The surface this binder covers is a stretch of β-sheet and its surrounding loops on small ribosomal subunit protein bS6, from Pseudomonadota. Aliphatic and aromatic side chains lie across the strands, with acidic and basic residues nearby.

The target sequence: MPLYEHIFLARQDLTSQQVDELTAQFKGVIEAGGGTVSKAEYWGVKTLAYRIKKNRKAHFTLFNIDAPAPAVAEMERQMGLSEDVMRSLTIRVDALEDSPSVMMMKRDRDERRGDRRRDRDGFGEEAETVEDNA

The starting design, a helical minibinder of 92 residues: GGPYRKLLKEFSEEELVRRLESAKSDKELEDAAAEIVHEMKRKVPELSRFIRENLAGLFVRFFAAETFEDAKEGVIEALREFMEKVRRAAAQ

Folding the sequences together gives this model.
């Protein structure tokens, strides 16, 4: 079955419970289509491009998807109808990565406590730390 | 710089920019961007995490732009910045 990495962005004004419900909803769409979401990794609230007014941040979530293409297409269709999903990107891959993303590793660093409080400026910060440290 | 030089050999910045420029809707732009990332990860799997973090992650941030034209400009700029990072890494 095809493998995908999928990133979706949800409106910043959602609560973490609402993001969890949204995540469960789209995971359910994949499962109803005969697929599996083997990893749903919440990256937290991160800054969008600096030229975007009002919606400067979003909730970022990564899915690892093992599913038939029609299941992914249906999830994307439903995301397009959702008022809570701002954007998404689906990428076909040959292998899924089990390890935590760089985003999760950065949040586990010595500045972890402060970073949650100081993430409002995050686009520049995130761009500077996107490189993988193996 | 083996894998970085391989990426520069397999992908022309100008051709990639033309693919993004030809997009006429949010859907077409998203599809073109996703295809570029997929092709790069397939051709140079050694850089899969680098590509995801430095290109795919940056692309999705610009898709939330207020207008399609701003999203397209941002995505193209992100691609050019990514290719410059690759050229610098290949020179080391």
């Amino acid at each position: 079955m095809p493998l995908y990495e999928h990133i979706f962005l949800a409106r910043q004004d959602l609560t973490s419970q609402q993001v969890d419900e949204l995540t469960a909803q789209f995971k359910g769409v994949i499962e109803a289509g005969g697929g599996t979401v083997s990893k749903a990794e919440y990256w937290g609230v991160k800054t969008l491009a600096y030229r975007i007014k009002k919606n400067r941040k979003a909730h970022f979530t990564l899915f690892n998807i093992d599913a038939p293409a029609p299941a992914v297409a249906e999830m994307e269709r439903q995301m397009g109808l959702s008022e809570d999903v701002m954007r998404s990107l689906t990428i076909r891959v040959d292998a899924l990565e089990d390890s935590p993303s760089v985003m999760m590793m950065k949040r586990d660093r010595d500045e972890r406590r402060g970073d949650r409080r100081r993430d409002r400026d995050g686009f520049g910060e995130e761009a500077e730390t996107v490189e993988d440290n193996a | 710089g083996g894998p970085y030089r391989k990426l520069l050999k397999e992908f022309s910045e100008e051709e990639l920019v033309r693919r993004l420029e030809s997009a006429k809707s949010d859907k077409e732009l998203e599809d073109a961007a996703a295809e570029i990332v997929h092709e790069m990860k397939r051709k140079v799997p050694e850089l899969s995490r680098f590509i995801r973090e430095n290109l795919a992650g940056l692309f999705v941030r610009f898709f939330a732009a207020e207008t399609f034209e701003d999203a397209k400009e941002g995505v193209i700029e992100a691609l050019r910045e990514f290719m410059e990072k690759v050229r610098r890494a290949a020179a080391q």

Every effect reported here rests on how a structure prediction model rated the interface, so structures and outcomes alike were computed, not measured. Each round mutated the baseline, meaning the best design up to that point, and was judged against it.

Round 1 combined V37→M in helix 3 with F63→D in helix 4, and the design ranked far worse. In the baseline, V37 rested on target I91, while F63 lay against target R87 and L89 and hydrogen-bonded to R87 through its backbone. The variant could not be placed reliably on the target. A small, charged aspartate is plausibly a poor neighbor for L89, but the longer methionine may share the blame. Neither mutation was kept.

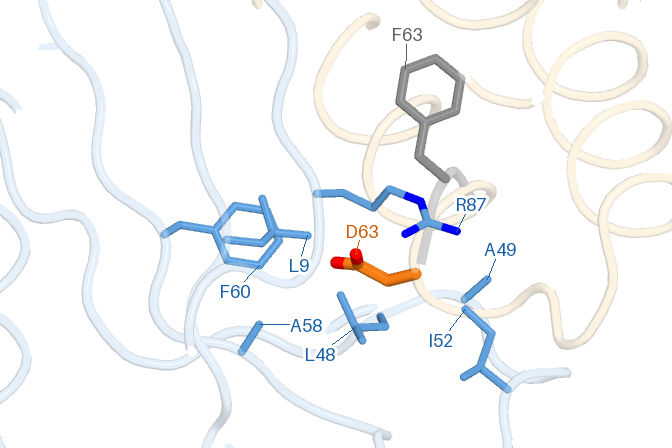
F63→D laid onto the earlier design's pose near target L9, F60 and R87, with the old side chain gray, the new one orange and target residues blue. Dashes in these pictures mark polar contacts in a single prediction; only those that persist from model to model count as bonds in the text.

Round 2 tried K41→H in helix 3, and predicted affinity decreased. The lysine had formed a salt bridge with target E5. Histidine is shorter and mostly neutral, so it probably could not sustain that pairing, although the variant's placement was too uncertain to tell. K41 stayed.

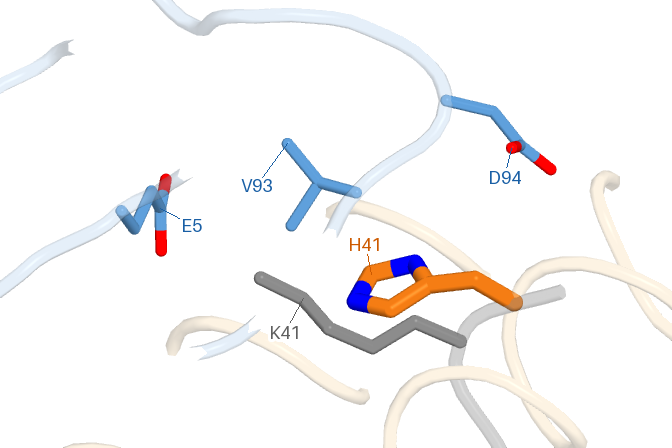
K41→H beside target E5, V93 and D94.

With E53→M in helix 4, round 3 ranked far better. The glutamate had leaned on target V102, whereas the methionine settled against target W43 on the sheet. A flexible, sulfur-containing side chain suits an aromatic ring, which may have outweighed the loss of a salt bridge between binder R49 and target E97. M53 entered the baseline.

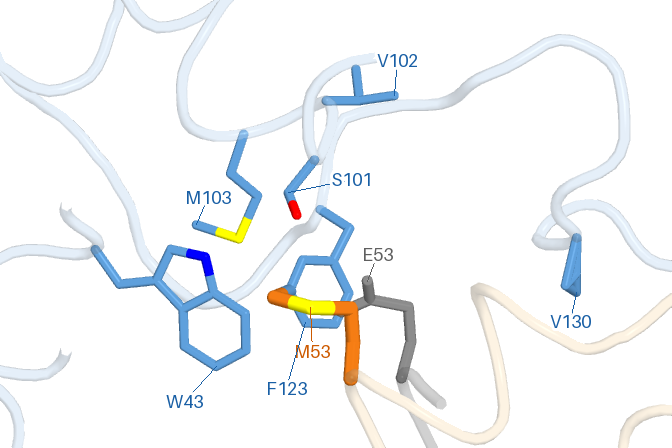
E53→M with target W43, S101 and V102.

Round 4 made Y4→F in helix 1 and ranked worse. Neither ring had a consistent contact with the target. Elsewhere, binder K41 came away from target V93 and binder S48 lost a hydrogen bond to target E97, while the gains included a salt bridge from binder R61 to target D121. These scattered changes offer no clear explanation, and the tyrosine remained.

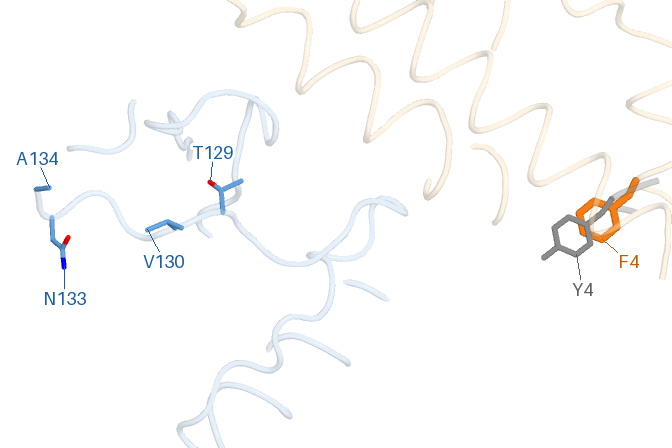
Y4→F with target T129, V130, N133 and A134.

Round 5 paired R49→H with F63→P, both in helix 4, and predicted affinity decreased sharply. R49 had only grazed the target loop around P100, while F63 had engaged target R87 and L89. No dependable pose emerged for the variant. Proline lacks a backbone amide hydrogen and tends to disrupt helices, making it a reasonable suspect, but the mutations were not tested separately. Both were discarded.

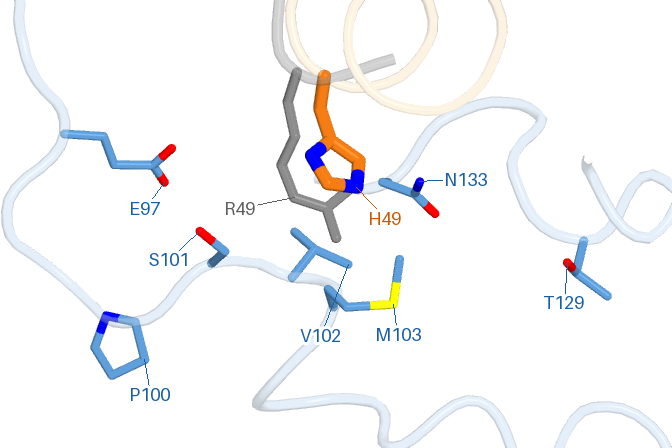
R49→H near target E97, P100, S101 and V102.

In round 6, F63→L increased predicted affinity. Leucine preserved the backbone hydrogen bond to target R87 and the packing against R87 and L89, and the neighboring binder residue A64 now touched R87 too. Perhaps the smaller hydrophobic side chain let this part of helix 4 sit more snugly. L63 was carried forward alongside M53.

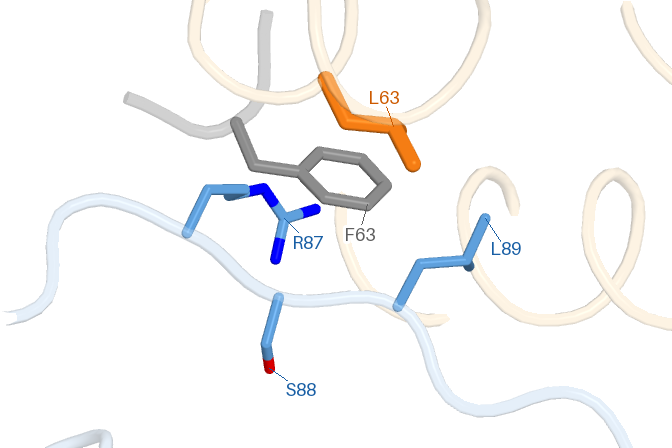
F63→L next to target R87, S88 and L89.

Round 7 introduced E66→W in the loop after helix 4, and the variant ranked worse. Both residues lay against target I52, so the large indole ring found no new partner. Giving up a readily solvated charge for extra bulk may have been a poor trade near a lysine-rich target loop. The baseline kept E66.

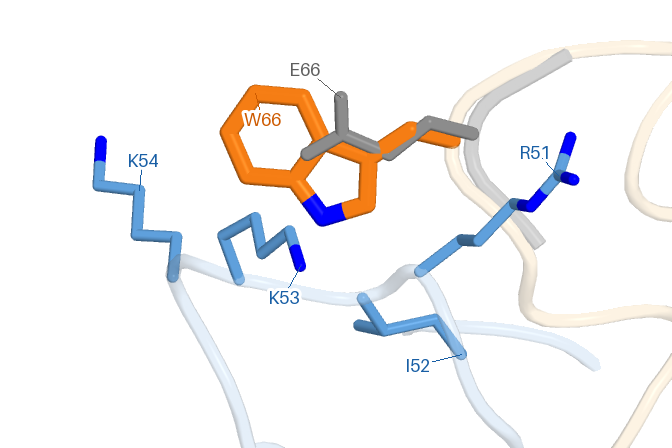
E66→W alongside target R51, I52, K53 and K54.

Round 8 tested K41→F, and predicted affinity went down. Lysine had reached target E5 with its charge while resting on target V93. Phenylalanine kept V93 and added target I91, but could not form the salt bridge. The binder also shifted, losing hydrogen bonds from its S48 and R52 to target E97 and S101, respectively. Together with the histidine result, this suggests that the position needs its positive charge, and lysine was retained.

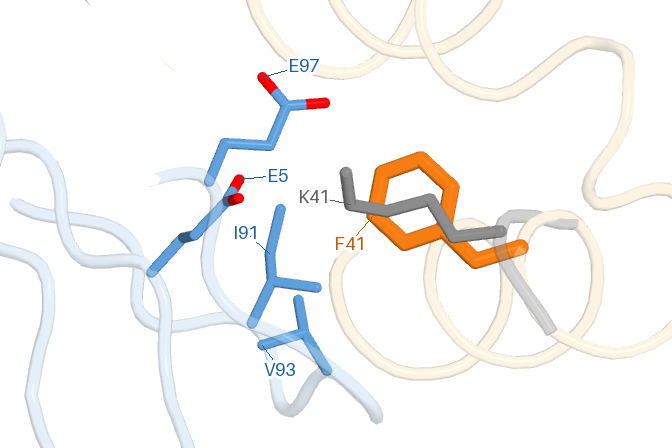
K41→F among target E5, I91, V93 and E97.

L63→I, in round 9, ranked far worse. Isoleucine held on to target R87, backbone hydrogen bond included, but no longer reached L89. The pose moved, separating binder K41 from target V93 and binder R61 from the backbone of target T47. Isoleucine has the same atoms as leucine but branches closer to the backbone, a shape that probably fits both the helix and this surface less comfortably. Leucine stayed.

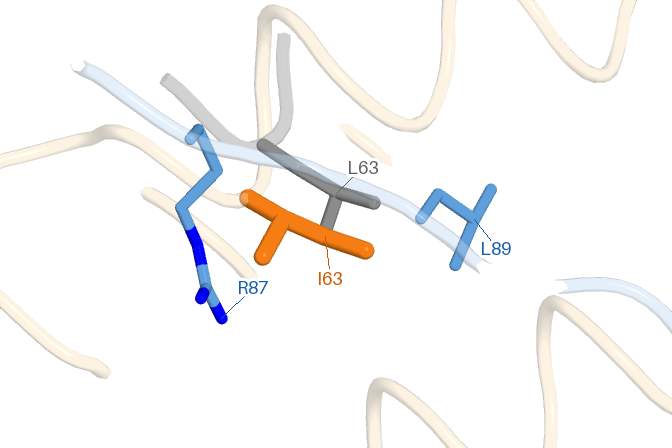
L63→I with target R87 and L89.

Round 10 brought D26→P in helix 3 together with A64→S in helix 4, and predicted affinity decreased. D26 had lightly brushed target R87, and proline made no lasting contact. At position 64, alanine had touched R87, whereas serine met target L48. Binder L63 lost its packing on R87 as well. A looser hold on that arginine could explain the result, though neither mutation can be singled out. Both were dropped.

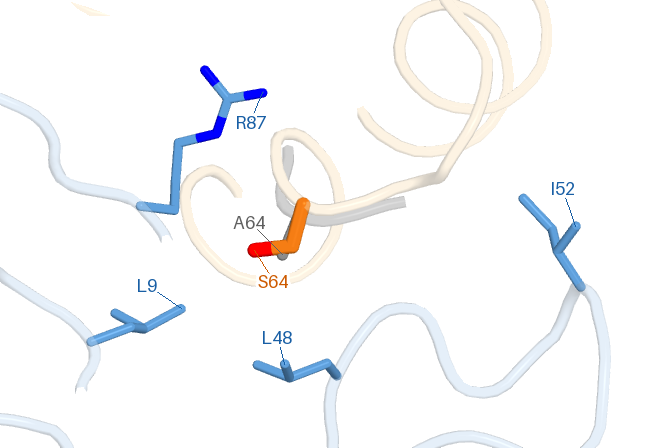
A64→S near target L9, L48, I52 and R87.

Round 11 made L58→E and R61→A in helix 4, and predicted affinity increased greatly. L58 had only skimmed target E128, and the glutamate found no regular partner. R61 had touched target F60 and hydrogen-bonded to the backbone of target T47. Alanine gave up that bond and nestled against both L48 and F60 of the target.

The pose also shifted: binder D26 formed a salt bridge with target R87, and binder R49 and R52 gained packing on target S101 and E5, respectively. Removing a long, charged side chain from a hydrophobic patch may have let the helix seat better, but the contribution of E58 cannot be separated out. Both mutations joined the baseline.

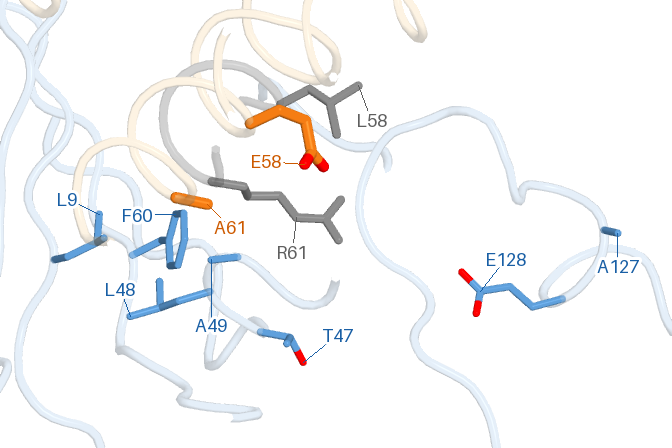
R61→A and L58→E with target T47, L48, F60 and E128.

H38→R in helix 3 left the ranking essentially unchanged in round 12. Histidine had lain against target R92 and hydrogen-bonded to its backbone. Arginine kept the packing but lost the bond and brought like charges together. Among other changes, binder E66 switched its salt bridge from target K54 to K53. The contacts do not explain why this cost so little. H38 remained.

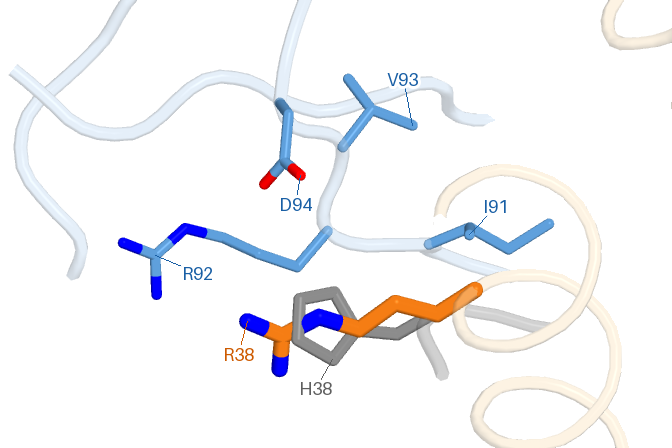
H38→R beside target I91, R92, V93 and D94.

Round 13 combined R52→T and M53→E in helix 4, and predicted affinity held about level. R52 had formed salt bridges with target E5 and E97 and a hydrogen bond to S101, while sitting close to the like charge of target K39. Threonine kept the arginine's packing on target W43 and L62 and hydrogen-bonded to E5. Glutamate, like methionine, touched target W43, S101 and V102, and it added M103 along with hydrogen bonds to S101 and the V102 backbone.

This glutamate reached W43, as the starting one had not, so that contact may matter more than methionine itself. The two mutations could also have offset each other. The baseline kept R52 and M53.

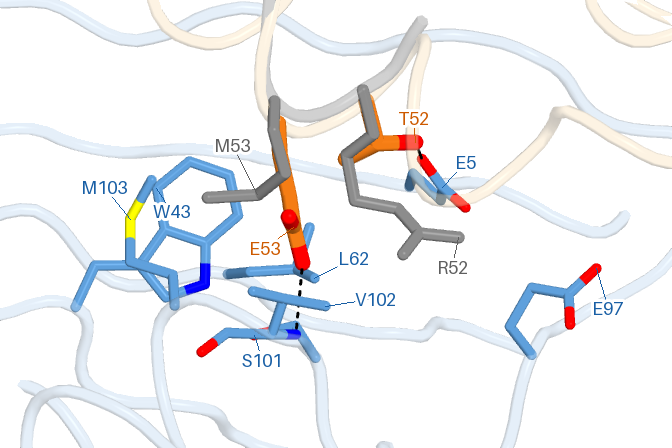
R52→T and M53→E among target E5, W43, L62, E97, S101 and V102.

In round 14, L63→V ranked far worse. Valine made a backbone hydrogen bond to target R87, which leucine lacked in this baseline, but lost the packing on both R87 and L89. Farther away, binder H38 and K41 lost contacts with target R92 and V93. Valine is short and, like isoleucine, branches near the backbone, so side-chain reach appears to count for more here than the hydrogen bond. L63 was retained.

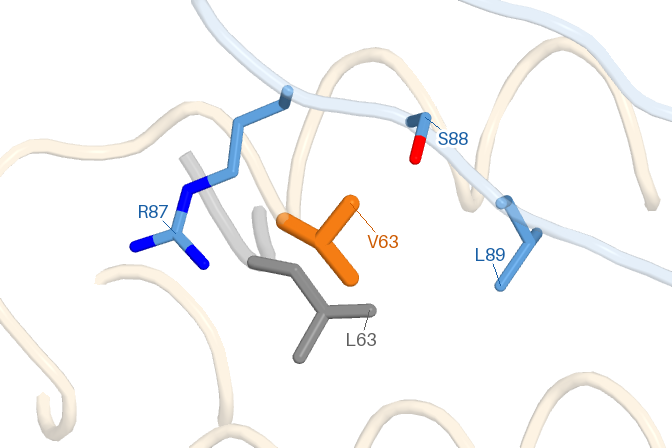
L63→V next to target R87, S88 and L89.

Round 15 tried F50→L in helix 4, with no appreciable change in predicted affinity. Phenylalanine had made no persistent target contact, while leucine touched F123 in the target's tail. Binder Y4 and N54 also met the tail, and binder E66 lost its salt bridge to target K54. Contacts with a probably flexible segment may be worth little. The mutation was not adopted.

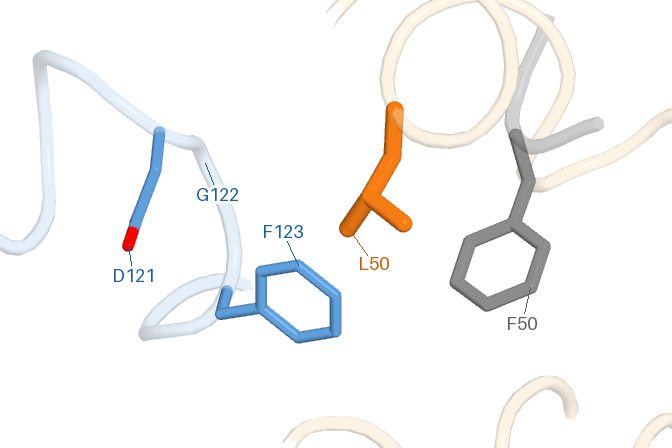
F50→L with target D121, G122 and F123.

Round 16 made G57→N in helix 4, and the design ranked worse. Glycine had sat just within reach of target I7, W43 and F60. Asparagine pressed against target W43 and F123, while binder R49 traded its contacts with target P100 and S101 for a salt bridge to E97, and binder K41 left target V93. A larger, polar side chain may have crowded the gap between helix and sheet. Glycine stayed.

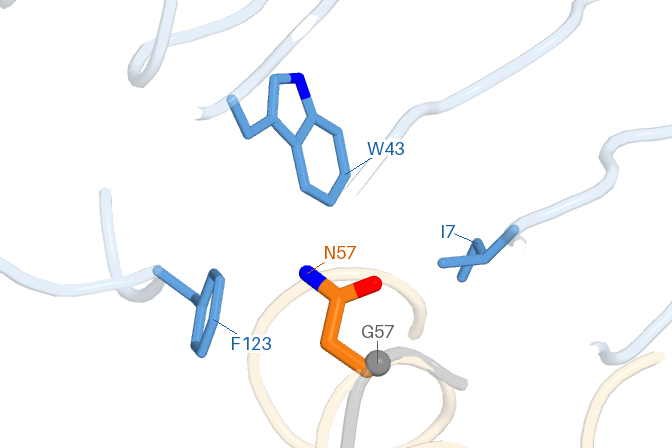
G57→N near target I7, W43 and F123.

The best design overall was the one from round 11, carrying E53→M, L58→E, R61→A and F63→L. It ranked far better than the start, and its interface was predicted with confidence.

Its sequence: GGPYRKLLKEFSEEELVRRLESAKSDKELEDAAAEIVHEMKRKVPELSRFIRMNLAGEFVAFLAAETFEDAKEGVIEALREFMEKVRRAAAQ

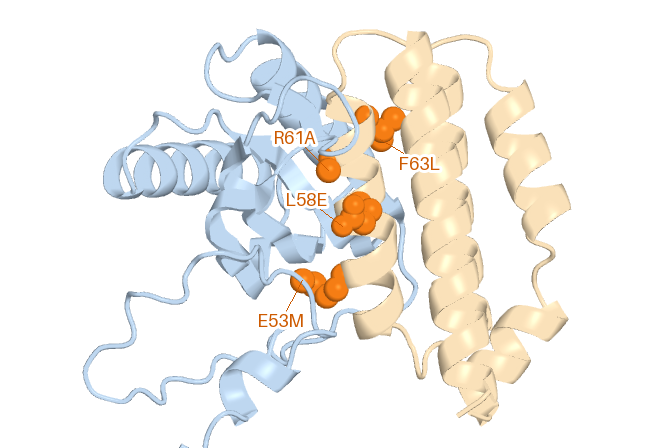
The whole final complex, with the target pale blue, the binder pale orange and side chains that differ from the start shown as orange spheres.

Against bS6, the predictions favor a helix that lays compact, nonpolar side chains across the sheet. Binder V60, never varied here, sat at the center, against target I7, L9, F60, S88 and L89. Position 63 did best as leucine, reaching target R87 and L89, and position 53 did well with a side chain that met target W43, as methionine did. Glycine was preferred to asparagine at 57, and alanine at 61 was favored in company with E58.

Around that core, the favored design matches the target's charges: binder K41 and R52 with target E5, binder D26 and E30 with target R87, binder E66 with target K54, and binder E77 and E81 with target R51. Lysine at 41 has the clearest support, whereas positions 38 and 50 each tolerated a substitution, as did 52 when changed together with 53. The predictions argue against β-branched residues at 63, against aromatic replacements for K41 or E66, and, less certainly because they came with other mutations, against aspartate or proline at 63.